# Computed mutational analysis of a minibinder against an archaeal 6-carboxytetrahydropterin synthase

The target was a 6-carboxytetrahydropterin synthase from the archaeal TACK group; the sequence shown may be one domain of it. Enzymes of this family act in the biosynthesis of deazapurines such as queuosine. The structures and outcomes below all came from models; none was measured.

Target sequence: MIRLKVGIKGITFDAAHYTLDGGKCESLHGHTFELEVIVERKIEETTGMVMDFRELKKAIKEVISEYDHKFIIPSRHLIDIELKGPFKTELKPIPYPHATTEYIALSILNELRRKIEGKIQLRLYEGRDSFAEVSSDEQ

The binder was a minibinder of 81 residues.

Starting design: GRRVRELSIELDPGGRRARVDLVMAYPADYSISHAEHFALAIALQVYYRRGVDAVDVDLVVLWDDGTVERTIFEVRRRRRR

Predicted structure:
Amino acid sequence: MIRLKVGIKGITFDAAHYTLDGGKCESLHGHTFELEVIVERKIEETTGMVMDFRELKKAIKEVISEYDHKFIIPSRHLIDIELKGPFKTELKPIPYPHATTEYIALSILNELRRKIEGKIQLRLYEGRDSFAEVSSDEQ
Amino acid sequence: GRRVRELSIELDPGGRRARVDLVMAYPADYSISHAEHFALAIALQVYYRRGVDAVDVDLVVLWDDGTVERTIFEVRRRRRR
Repeated sequence: MIRLKVGIKGITFDAAHYTLDGGKCESLHGHTFELEVIVERKIEETTGMVMDFRELKKAIKEVISEYDHKFIIPSRHLIDIELKGPFKTELKPIPYPHATTEYIALSILNELRRKIEGKIQLRLYEGRDSFAEVSSDEQ
Repeated sequence: GRRVRELSIELDPGGRRARVDLVMAYPADYSISHAEHFALAIALQVYYRRGVDAVDVDLVVLWDDGTVERTIFEVRRRRRR
């Protein structure tokens, strides 16, 4: 059986996050993340396709809609702290110890795995040239 | 960057609380959530990196239509007994 890859790139969302590495807060412009997703699996014999691109795009957009226009925060921080005061900000908790690009990518990957069969490779860009890449094993 | 006009971070002498005073500027058609995201990121960084019990944030937004908006909020350690 032949295994082939299909992919979508250039899907974006806007979100905020923070890291504890002491990085400068100067670049608040472009809290735009860009996503590339590649799916690898056996070709369906009846269609000759790895996966319909429309289905792939729909699945990706459904997942990222939960992150878009959110402040991404580790779930444990919401357990450990109280936020007091008026906020218009909406929070997106993730079940990881940090809201780094690596863990945001992992969070998105794990949600995509519930919707898409096959081996999934995901790159999440933060800014022009920085990215985190995560991959799943095929089940 | 260009959005931040003033930023100060001070710890109380006992090291148990921090204060963040932040002045930011935005076009008037923006939501205050843009400034809140930046302010919250700073507050959380201060809370975790400095190991304080609480961070008080005084956020002032200067809108380009000449109006001024102020928001005060706190990040603090959750207590359970």

The target site combined a long loop (His17 to His29), the strand residues Phe71 and Ile73, a short helix (His77 to Asp80), the strand Ile81 to Lys84 and the loop Gly85 to Thr89. It offered greasy and aromatic surface at Tyr18, Leu20, Phe71, Ile81, Leu83 and Phe87, with charged residues around it. The binder laid its first helix (Ile32 to Arg49) across this surface, while its fourth strand (Phe73 to Arg76) paired with the target strand at Glu82 and Lys84. Each mutant below was built on the best design so far, initially the starting design.

## 1. Mutant G1N/Q45S/R77Y

Gln45, on the binder's helix, packed on the target's Tyr18, and its side chain hydrogen-bonded to the backbone of Thr19. Gly1 grazed Glu26 and Arg77 grazed Asp80. With all three mutations, the modelled interface deteriorated sharply, and the starting design was kept. Ser45 and Asn1 had no steady target contact, and Tyr77 still only grazed Asp80. Serine was probably too short to replace the glutamine's contacts, though the mutations were not separated.

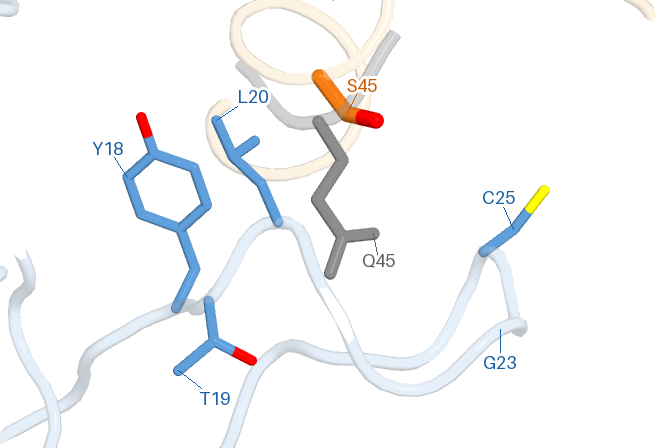
Q45S is shown with the old side chain in gray, the new one in orange and target residues, including Tyr18 and Thr19, in blue. Here and below, any dashes link polar atoms that lie close in one sampled model; a bond that most other predictions lack is treated as absent in the text.

## 2. Mutant R3Q/L40I/R78I

Arg3 touched nothing on the target. Leu40, mid-helix, packed on Phe71 and Leu83. Arg78, in the loop after strand 4, hydrogen-bonded through its side chain to the backbones of Leu78, Ile79 and Ile81, and formed a salt bridge with Glu82. The modelled interface again deteriorated sharply, so the starting design stayed in place. Ile40 gained contact with Phe87 and Thr89. Ile78 kept the backbone pairing with Asp80 but lost the side chain's hydrogen bonds and salt bridge, which a greasy residue cannot make; this is the likeliest reason.

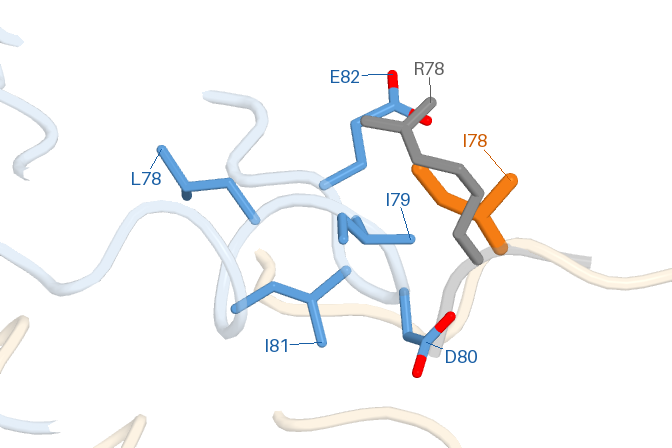
R78I is shown beside target residues Leu78, Ile79, Asp80, Ile81 and Glu82.

## 3. Mutant F38K/L40F/R76K

Phe38 packed on the target's Cys25 and Leu28, and Leu40 on Phe71 and Leu83. Arg76, on strand 4, paired with the backbone of Glu82, formed a salt bridge with its side chain and lay close to the like-charged Lys84. This mutant's modelled interface deteriorated, and it was not carried forward. Lys38 kept only Leu28, while Phe40 spread onto Ile81, Phe87 and Leu91. Lys76 kept the backbone pairing but not the salt bridge. Putting a charged lysine where an aromatic ring had packed may have contributed.

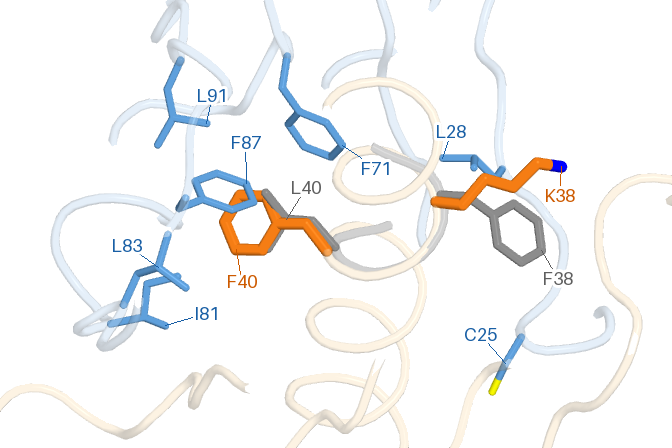
L40F and F38K are shown with target residues including Cys25, Leu28, Phe71 and Leu83.

## 4. Mutant L40W/Y48Q

Leu40 packed on the target's Phe71 and Leu83, and Tyr48, near the helix end, on Leu20 and His77. Substituting both caused a sharp deterioration, and the best design so far did not change. The model no longer placed the binder with confidence, so there were no new contacts to interpret. Tryptophan's bulk at position 40 may have been hard to fit, but the loss of the ring at position 48 could not be ruled out.

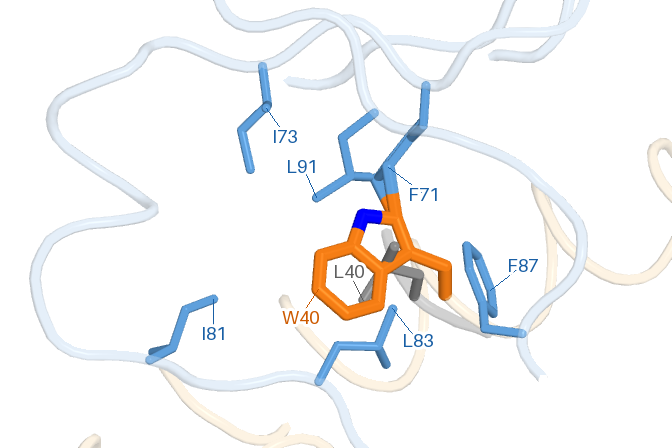
L40W is shown near target residues Phe71, Ile73, Ile81, Leu83, Phe87 and Leu91.

## 5. Mutant E36D/F38H/A41G

Glu36 packed on the target's Phe87 and Lys88, and its side chain hydrogen-bonded to Thr89 and to the backbones of Lys88 and Thr89. Phe38 packed on Cys25 and Leu28, and Ala41 on Phe71. The modelled interface was essentially unchanged, and the starting design was retained. Asp36 kept Phe87 but lost the hydrogen bonds, and Gly41 only grazed the target. His38 packed on Leu28 and His29 and hydrogen-bonded to the backbone of His29, which may have offset those losses.

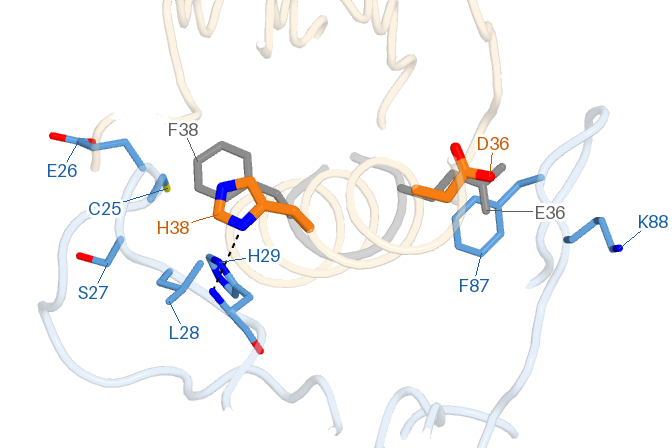
E36D and F38H are shown with target residues including Leu28, His29, Phe87 and Lys88.

## 6. Mutant A41G/R49W

Ala41 packed on the target's Phe71. Arg49, at the helix end, grazed Leu20, Asp21 and Gly22. The modelled interface deteriorated, leaving the starting design as the reference. Trp49 packed on Gly22, and Gly41 only grazed Tyr18, Leu28 and Phe71. These contacts did not clearly explain the result.

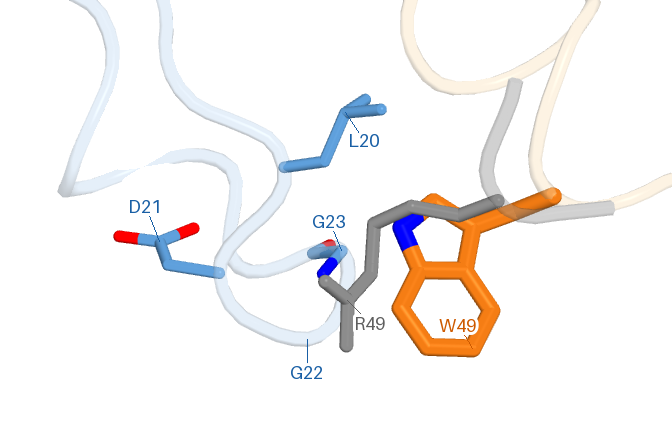
R49W is shown beside target residues Leu20, Asp21, Gly22 and Gly23.

## 7. Mutant A41E/R49M/E74R

Ala41 packed on the target's Phe71, and Arg49 grazed Leu20, Asp21 and Gly22. Glu74, on strand 4, paired backbone to backbone with Lys84. Together the mutations deteriorated the modelled interface, and none was adopted. Glu41 packed on Tyr18 and Phe71, Met49 packed on Leu20, and Arg74 kept the backbone pairing. Arg74 did, however, replace an opposite charge with a like one beside Lys84, a plausible but unisolated cause.

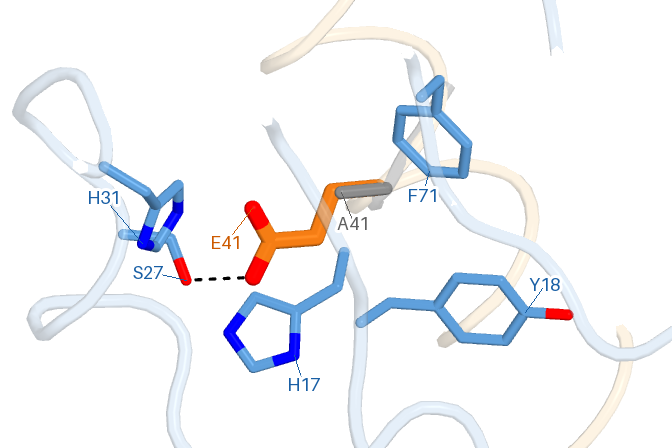
A41E is shown near target residues His17, Tyr18, Ser27, His31 and Phe71.

## 8. Mutant Q45K/Y48F

Gln45 packed on the target's Tyr18 and hydrogen-bonded to the backbone of Thr19; Tyr48 packed on Leu20 and His77. With both replaced, the modelled interface improved, and this mutant became the best design so far. Lys45 packed on Tyr18, Cys25 and His29, and its side chain hydrogen-bonded to the backbone of Lys24. Phe48 kept its neighbors and added Ile81. Lysine's greater length probably helped it reach more of the loop, but the two contributions were not separated.

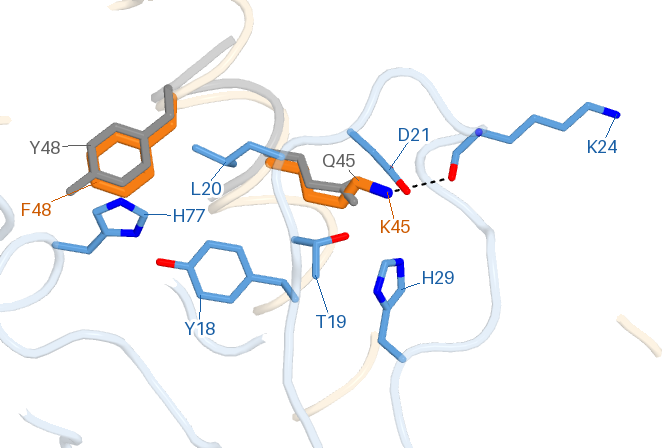
Q45K and Y48F are shown with target residues including Tyr18, Leu20, Lys24 and His77.

## 9. Mutant I9K/L40N/L44I

Built on Lys45 and Phe48, this mutant changed Ile9, on strand 1, which packed on the target's Cys25; Leu40, which packed on Phe71 and Leu83; and Leu44, which packed on Tyr18 and Phe71. The result was a sharp deterioration, and the Q45K/Y48F design was kept. Lys9 had no steady contact. Asn40 lost Leu83 but hydrogen-bonded to Thr89, and Ile44 added Ile81. Polar or charged side chains probably suited these greasy contacts poorly.

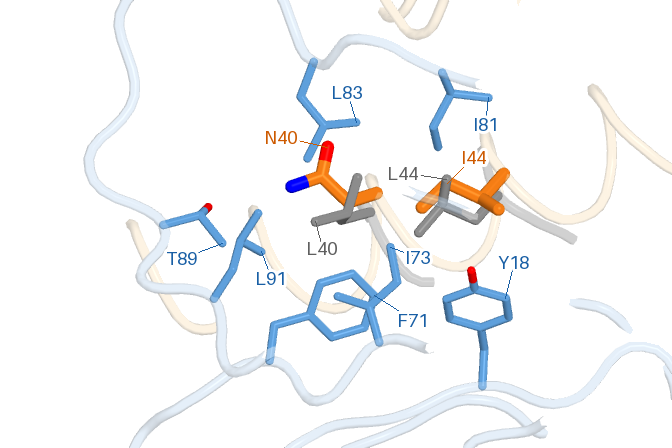
L44I and L40N are shown among target residues including Tyr18, Phe71, Leu83 and Thr89.

## 10. Mutant R5E/R49L

Arg5 had no steady target contact. Arg49 now packed on the target's Leu20 and Gly22, and its side chain hydrogen-bonded to the backbones of Asp21 and Gly23. The modelled interface held steady, and neither mutation was carried forward. Glu5 also touched nothing, while Leu49 packed only on Leu20. That greasy contact may have compensated for the lost hydrogen bonds.

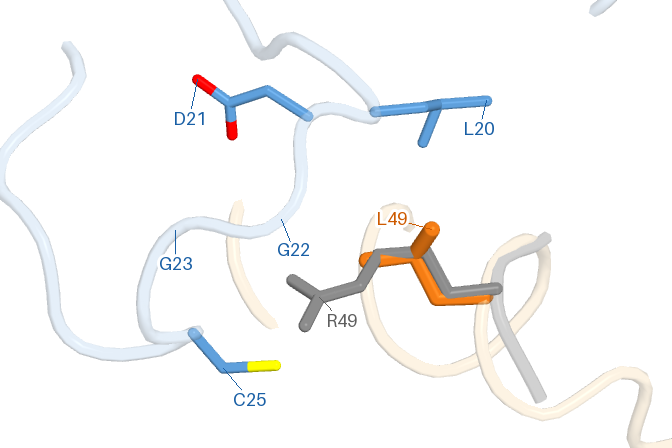
R49L is shown beside target residues Leu20, Asp21, Gly22, Gly23 and Cys25.

## 11. Mutant H37N/R49L

His37 packed on the target's Ala16, Phe71 and Thr89, and Arg49 made the contacts described for the previous mutant. Again there was no appreciable change, and the best design so far remained as it was. Asn37 kept Ala16 and Phe71 and hydrogen-bonded to Thr89; Leu49 kept only Leu20. The new hydrogen bond may have made up for asparagine's smaller size.

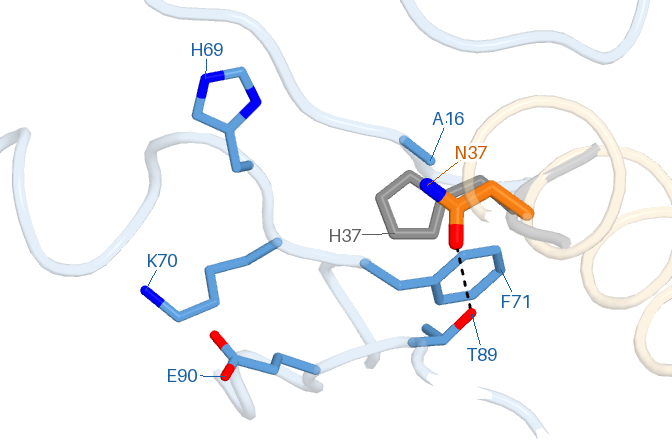
H37N is shown with target residues including Ala16, His69, Phe71 and Thr89.

## 12. Mutant K45R/F48Y

Lys45 packed on the target's Tyr18, Cys25 and His29 and hydrogen-bonded to the backbone of Lys24. Phe48 packed on Leu20, His77 and Ile81. The modelled interface was about as good as before, so Lys45 and Phe48 were kept. Arg45 formed a salt bridge with Asp21, hydrogen-bonded to Thr19 and to the backbones of Thr19 and Gly23, and packed on Leu28. Tyr48 lost Ile81 but gained a hydrogen bond to Asp80. Both replacements resembled the originals in character, which may explain the even result.

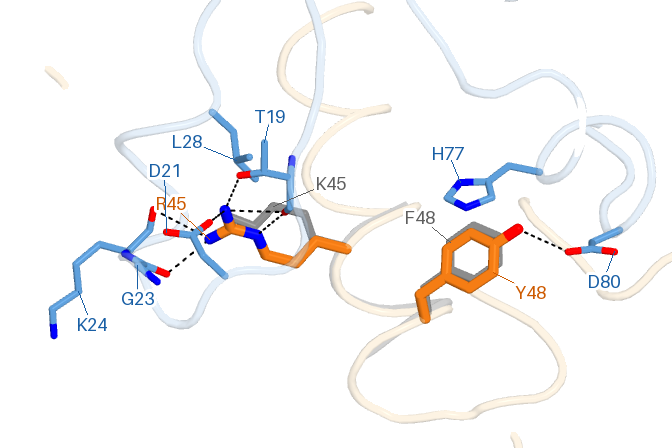
K45R and F48Y are shown near target residues including Thr19, Asp21, His77 and Asp80.

## 13. Mutant E36M/F48N/R81V

Glu36 packed on the target's Phe87 and hydrogen-bonded to Thr89 and to the backbone of Lys88. Phe48 packed on Leu20, His77 and Ile81, and Arg81 had no steady contact. The modelled interface deteriorated sharply, and the mutant was set aside. Met36 packed on Pro86, Phe87 and Glu90, Asn48 kept only a hydrogen bond to Tyr18, and Val81 touched nothing. Small, polar asparagine probably could not replace the ring's packing, though the loss of Glu36 may also have mattered.

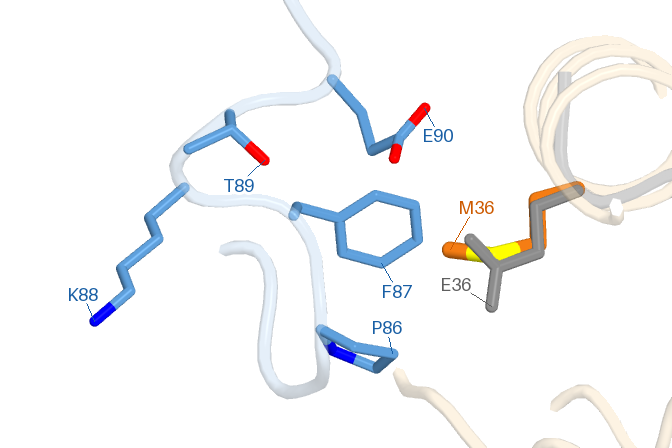
E36M is shown beside target residues Pro86, Phe87, Lys88, Thr89 and Glu90.

## 14. Mutant F38L/L44G/F73Y

Phe38 packed on the target's Glu26 and His29, Leu44 on Tyr18 and Phe71, and Phe73, on strand 4, on Phe87. The combination brought another sharp deterioration, and the best design so far was unaltered. Leu38 packed on Leu28 and Tyr73 kept Phe87, but Gly44 merely grazed Tyr18. Having no side chain, glycine probably left a gap against Tyr18 and Phe71.

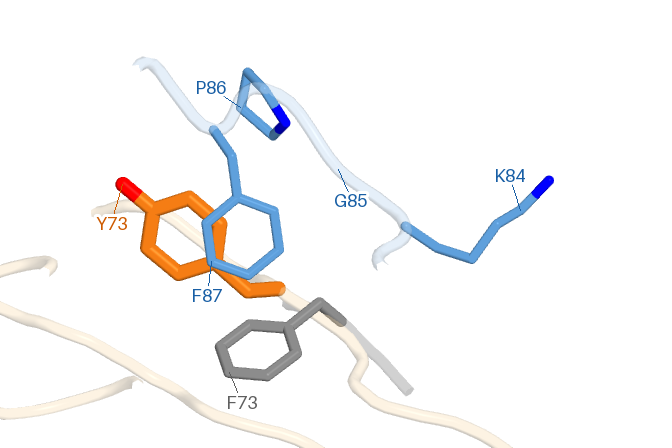
F73Y is shown near target residues Lys84, Gly85, Pro86 and Phe87.

## 15. Mutant E36Y/L40N/E74N

Glu36 packed on the target's Phe87 and hydrogen-bonded to Thr89 and the backbone of Lys88. Leu40 packed on Phe71 and Leu83, and Glu74 paired with the backbone of Lys84. The modelled interface deteriorated, and all three original residues were retained. Tyr36 packed on Lys88 without the hydrogen bonds, Asn40 packed on Phe71 and Phe87, and Asn74 kept the backbone pairing. A polar side chain in the greasy surroundings of position 40 was one likely cause.

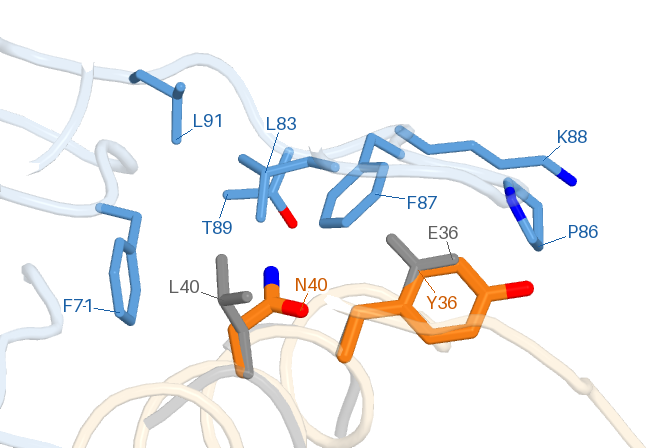
E36Y and L40N are shown with target residues including Phe71, Leu83, Phe87 and Lys88.

## 16. Mutant Y47H/E74Q/R76V

Tyr47, on the helix, packed on the target's Ile81. On strand 4, Glu74 and Arg76 paired backbone to backbone with Lys84 and Glu82. The modelled interface improved, and all three mutations joined Lys45 and Phe48 in the best design so far. His47 kept Ile81, both backbone pairings persisted, and Val76 packed on Lys84. Removing a positive charge near Lys84 may have helped, but the three effects were not isolated.

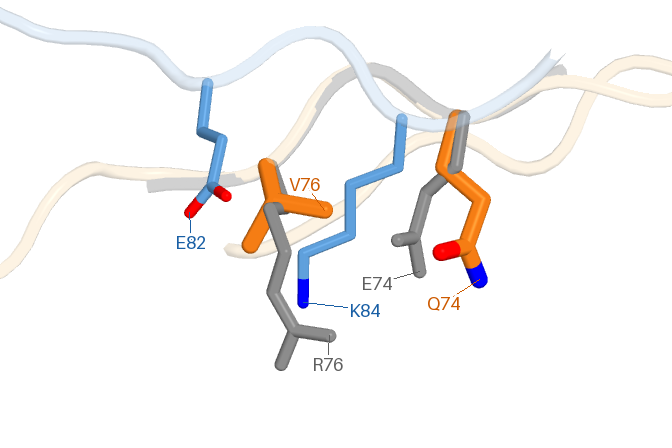
R76V and E74Q are shown beside target residues Glu82 and Lys84.

## 17. Mutant E36L/L44F/Q74L

Glu36 packed on the target's Phe87 and hydrogen-bonded to Thr89 and to the backbones of Lys88 and Thr89. Leu44 packed on Tyr18 and Phe71, and Gln74 paired with the backbone of Lys84. A sharp deterioration followed, and the mutant was not adopted. Leu36 kept only Phe87, Phe44 spread onto Ile73, Leu78 and Ile81, and Leu74 added packing on Lys84. The wider greasy contact did not compensate; the loss of Glu36's hydrogen bonds may have contributed.

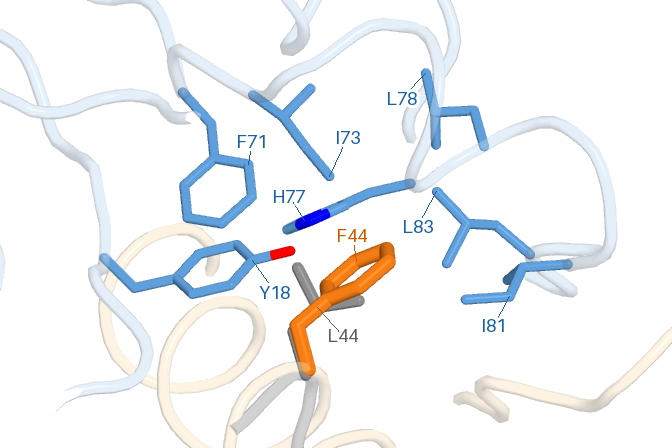
L44F is shown among target residues including Tyr18, Phe71, Ile73, Leu78 and Ile81.

## 18. Mutant S33T/R49L/R79P

Ser33, early in the helix, grazed the target's Thr89. Arg49 packed on Leu20 and hydrogen-bonded to the backbone of Asp21, and Arg79 had no steady contact. The modelled interface was practically unchanged, and the best design so far was kept. Thr33 packed on Lys88, Leu49 kept Leu20, and Pro79 touched nothing. Modest gains and losses may have balanced.

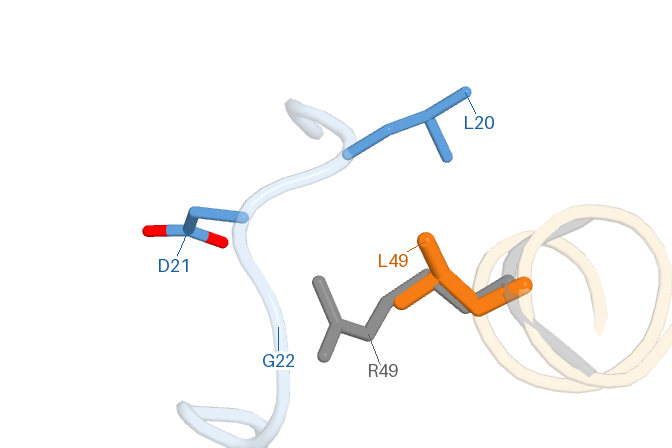
R49L is shown in the S33T/R49L/R79P mutant with target residues Leu20, Asp21 and Gly22.

## 19. Mutant S33T/R49L

This mutant repeated the previous one with Arg79 left in place; Ser33 and Arg49 began with the same contacts. The modelled interface was once more level with the best design so far, which stood. Thr33 packed on Lys88 and Leu49 on Leu20, as before. Adding R79P had therefore made little difference, in keeping with that residue's lack of target contact.

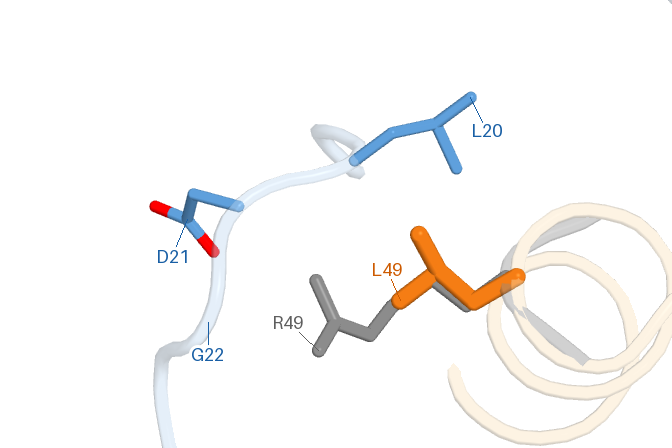
R49L is shown in the S33T/R49L mutant with target residues Leu20, Asp21 and Gly22.

## Final design

The best design overall was the Y47H/E74Q/R76V mutant, which also carried Q45K and Y48F. Its modelled interface was confident and far better than that of the starting design.

Final design: GRRVRELSIELDPGGRRARVDLVMAYPADYSISHAEHFALAIALKVHFRRGVDAVDVDLVVLWDDGTVERTIFQVVRRRRR

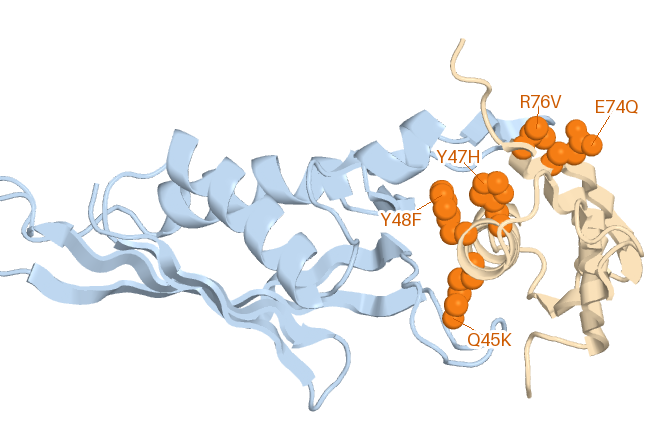
The whole final complex is shown with the target in pale blue, the binder in pale orange and the side chains that differ from the start as orange spheres.

## What this target wanted from a binder

The predictions favored a greasy helix face with polar contacts around it. At positions 40 and 44, leucine suited the surface around Tyr18, Phe71 and Leu83: smaller, bulkier or polar replacements all occurred in mutants that deteriorated, although always alongside other mutations. Position 48 favored an aromatic ring against Leu20 and His77. Phenylalanine and tyrosine both served, while glutamine and asparagine appeared only in mutants that deteriorated sharply.

Position 45 favored a long side chain able to reach the Tyr18 to Cys25 loop. Lysine and arginine performed alike there, whereas serine lost the contact. Glu36 was best kept for its hydrogen bonds near Lys88 and Thr89: aspartate was tolerated in one combination, but methionine, tyrosine and leucine all accompanied losses. Arg78 likewise looked worth keeping for its polar contacts, on the evidence of a single combined mutant.

On strand 4, the backbone pairing with Glu82 and Lys84 survived every substitution, so side chains there could be chosen for their surroundings. Glutamine at 74 and valine at 76 accompanied an improvement, and extra positive charge beside Lys84 seemed best avoided. Position 49 was more forgiving: leucine matched arginine in four combinations, though methionine and tryptophan appeared in weaker ones. Because nearly every mutant combined several mutations, these preferences remain predictions to be tested one residue at a time.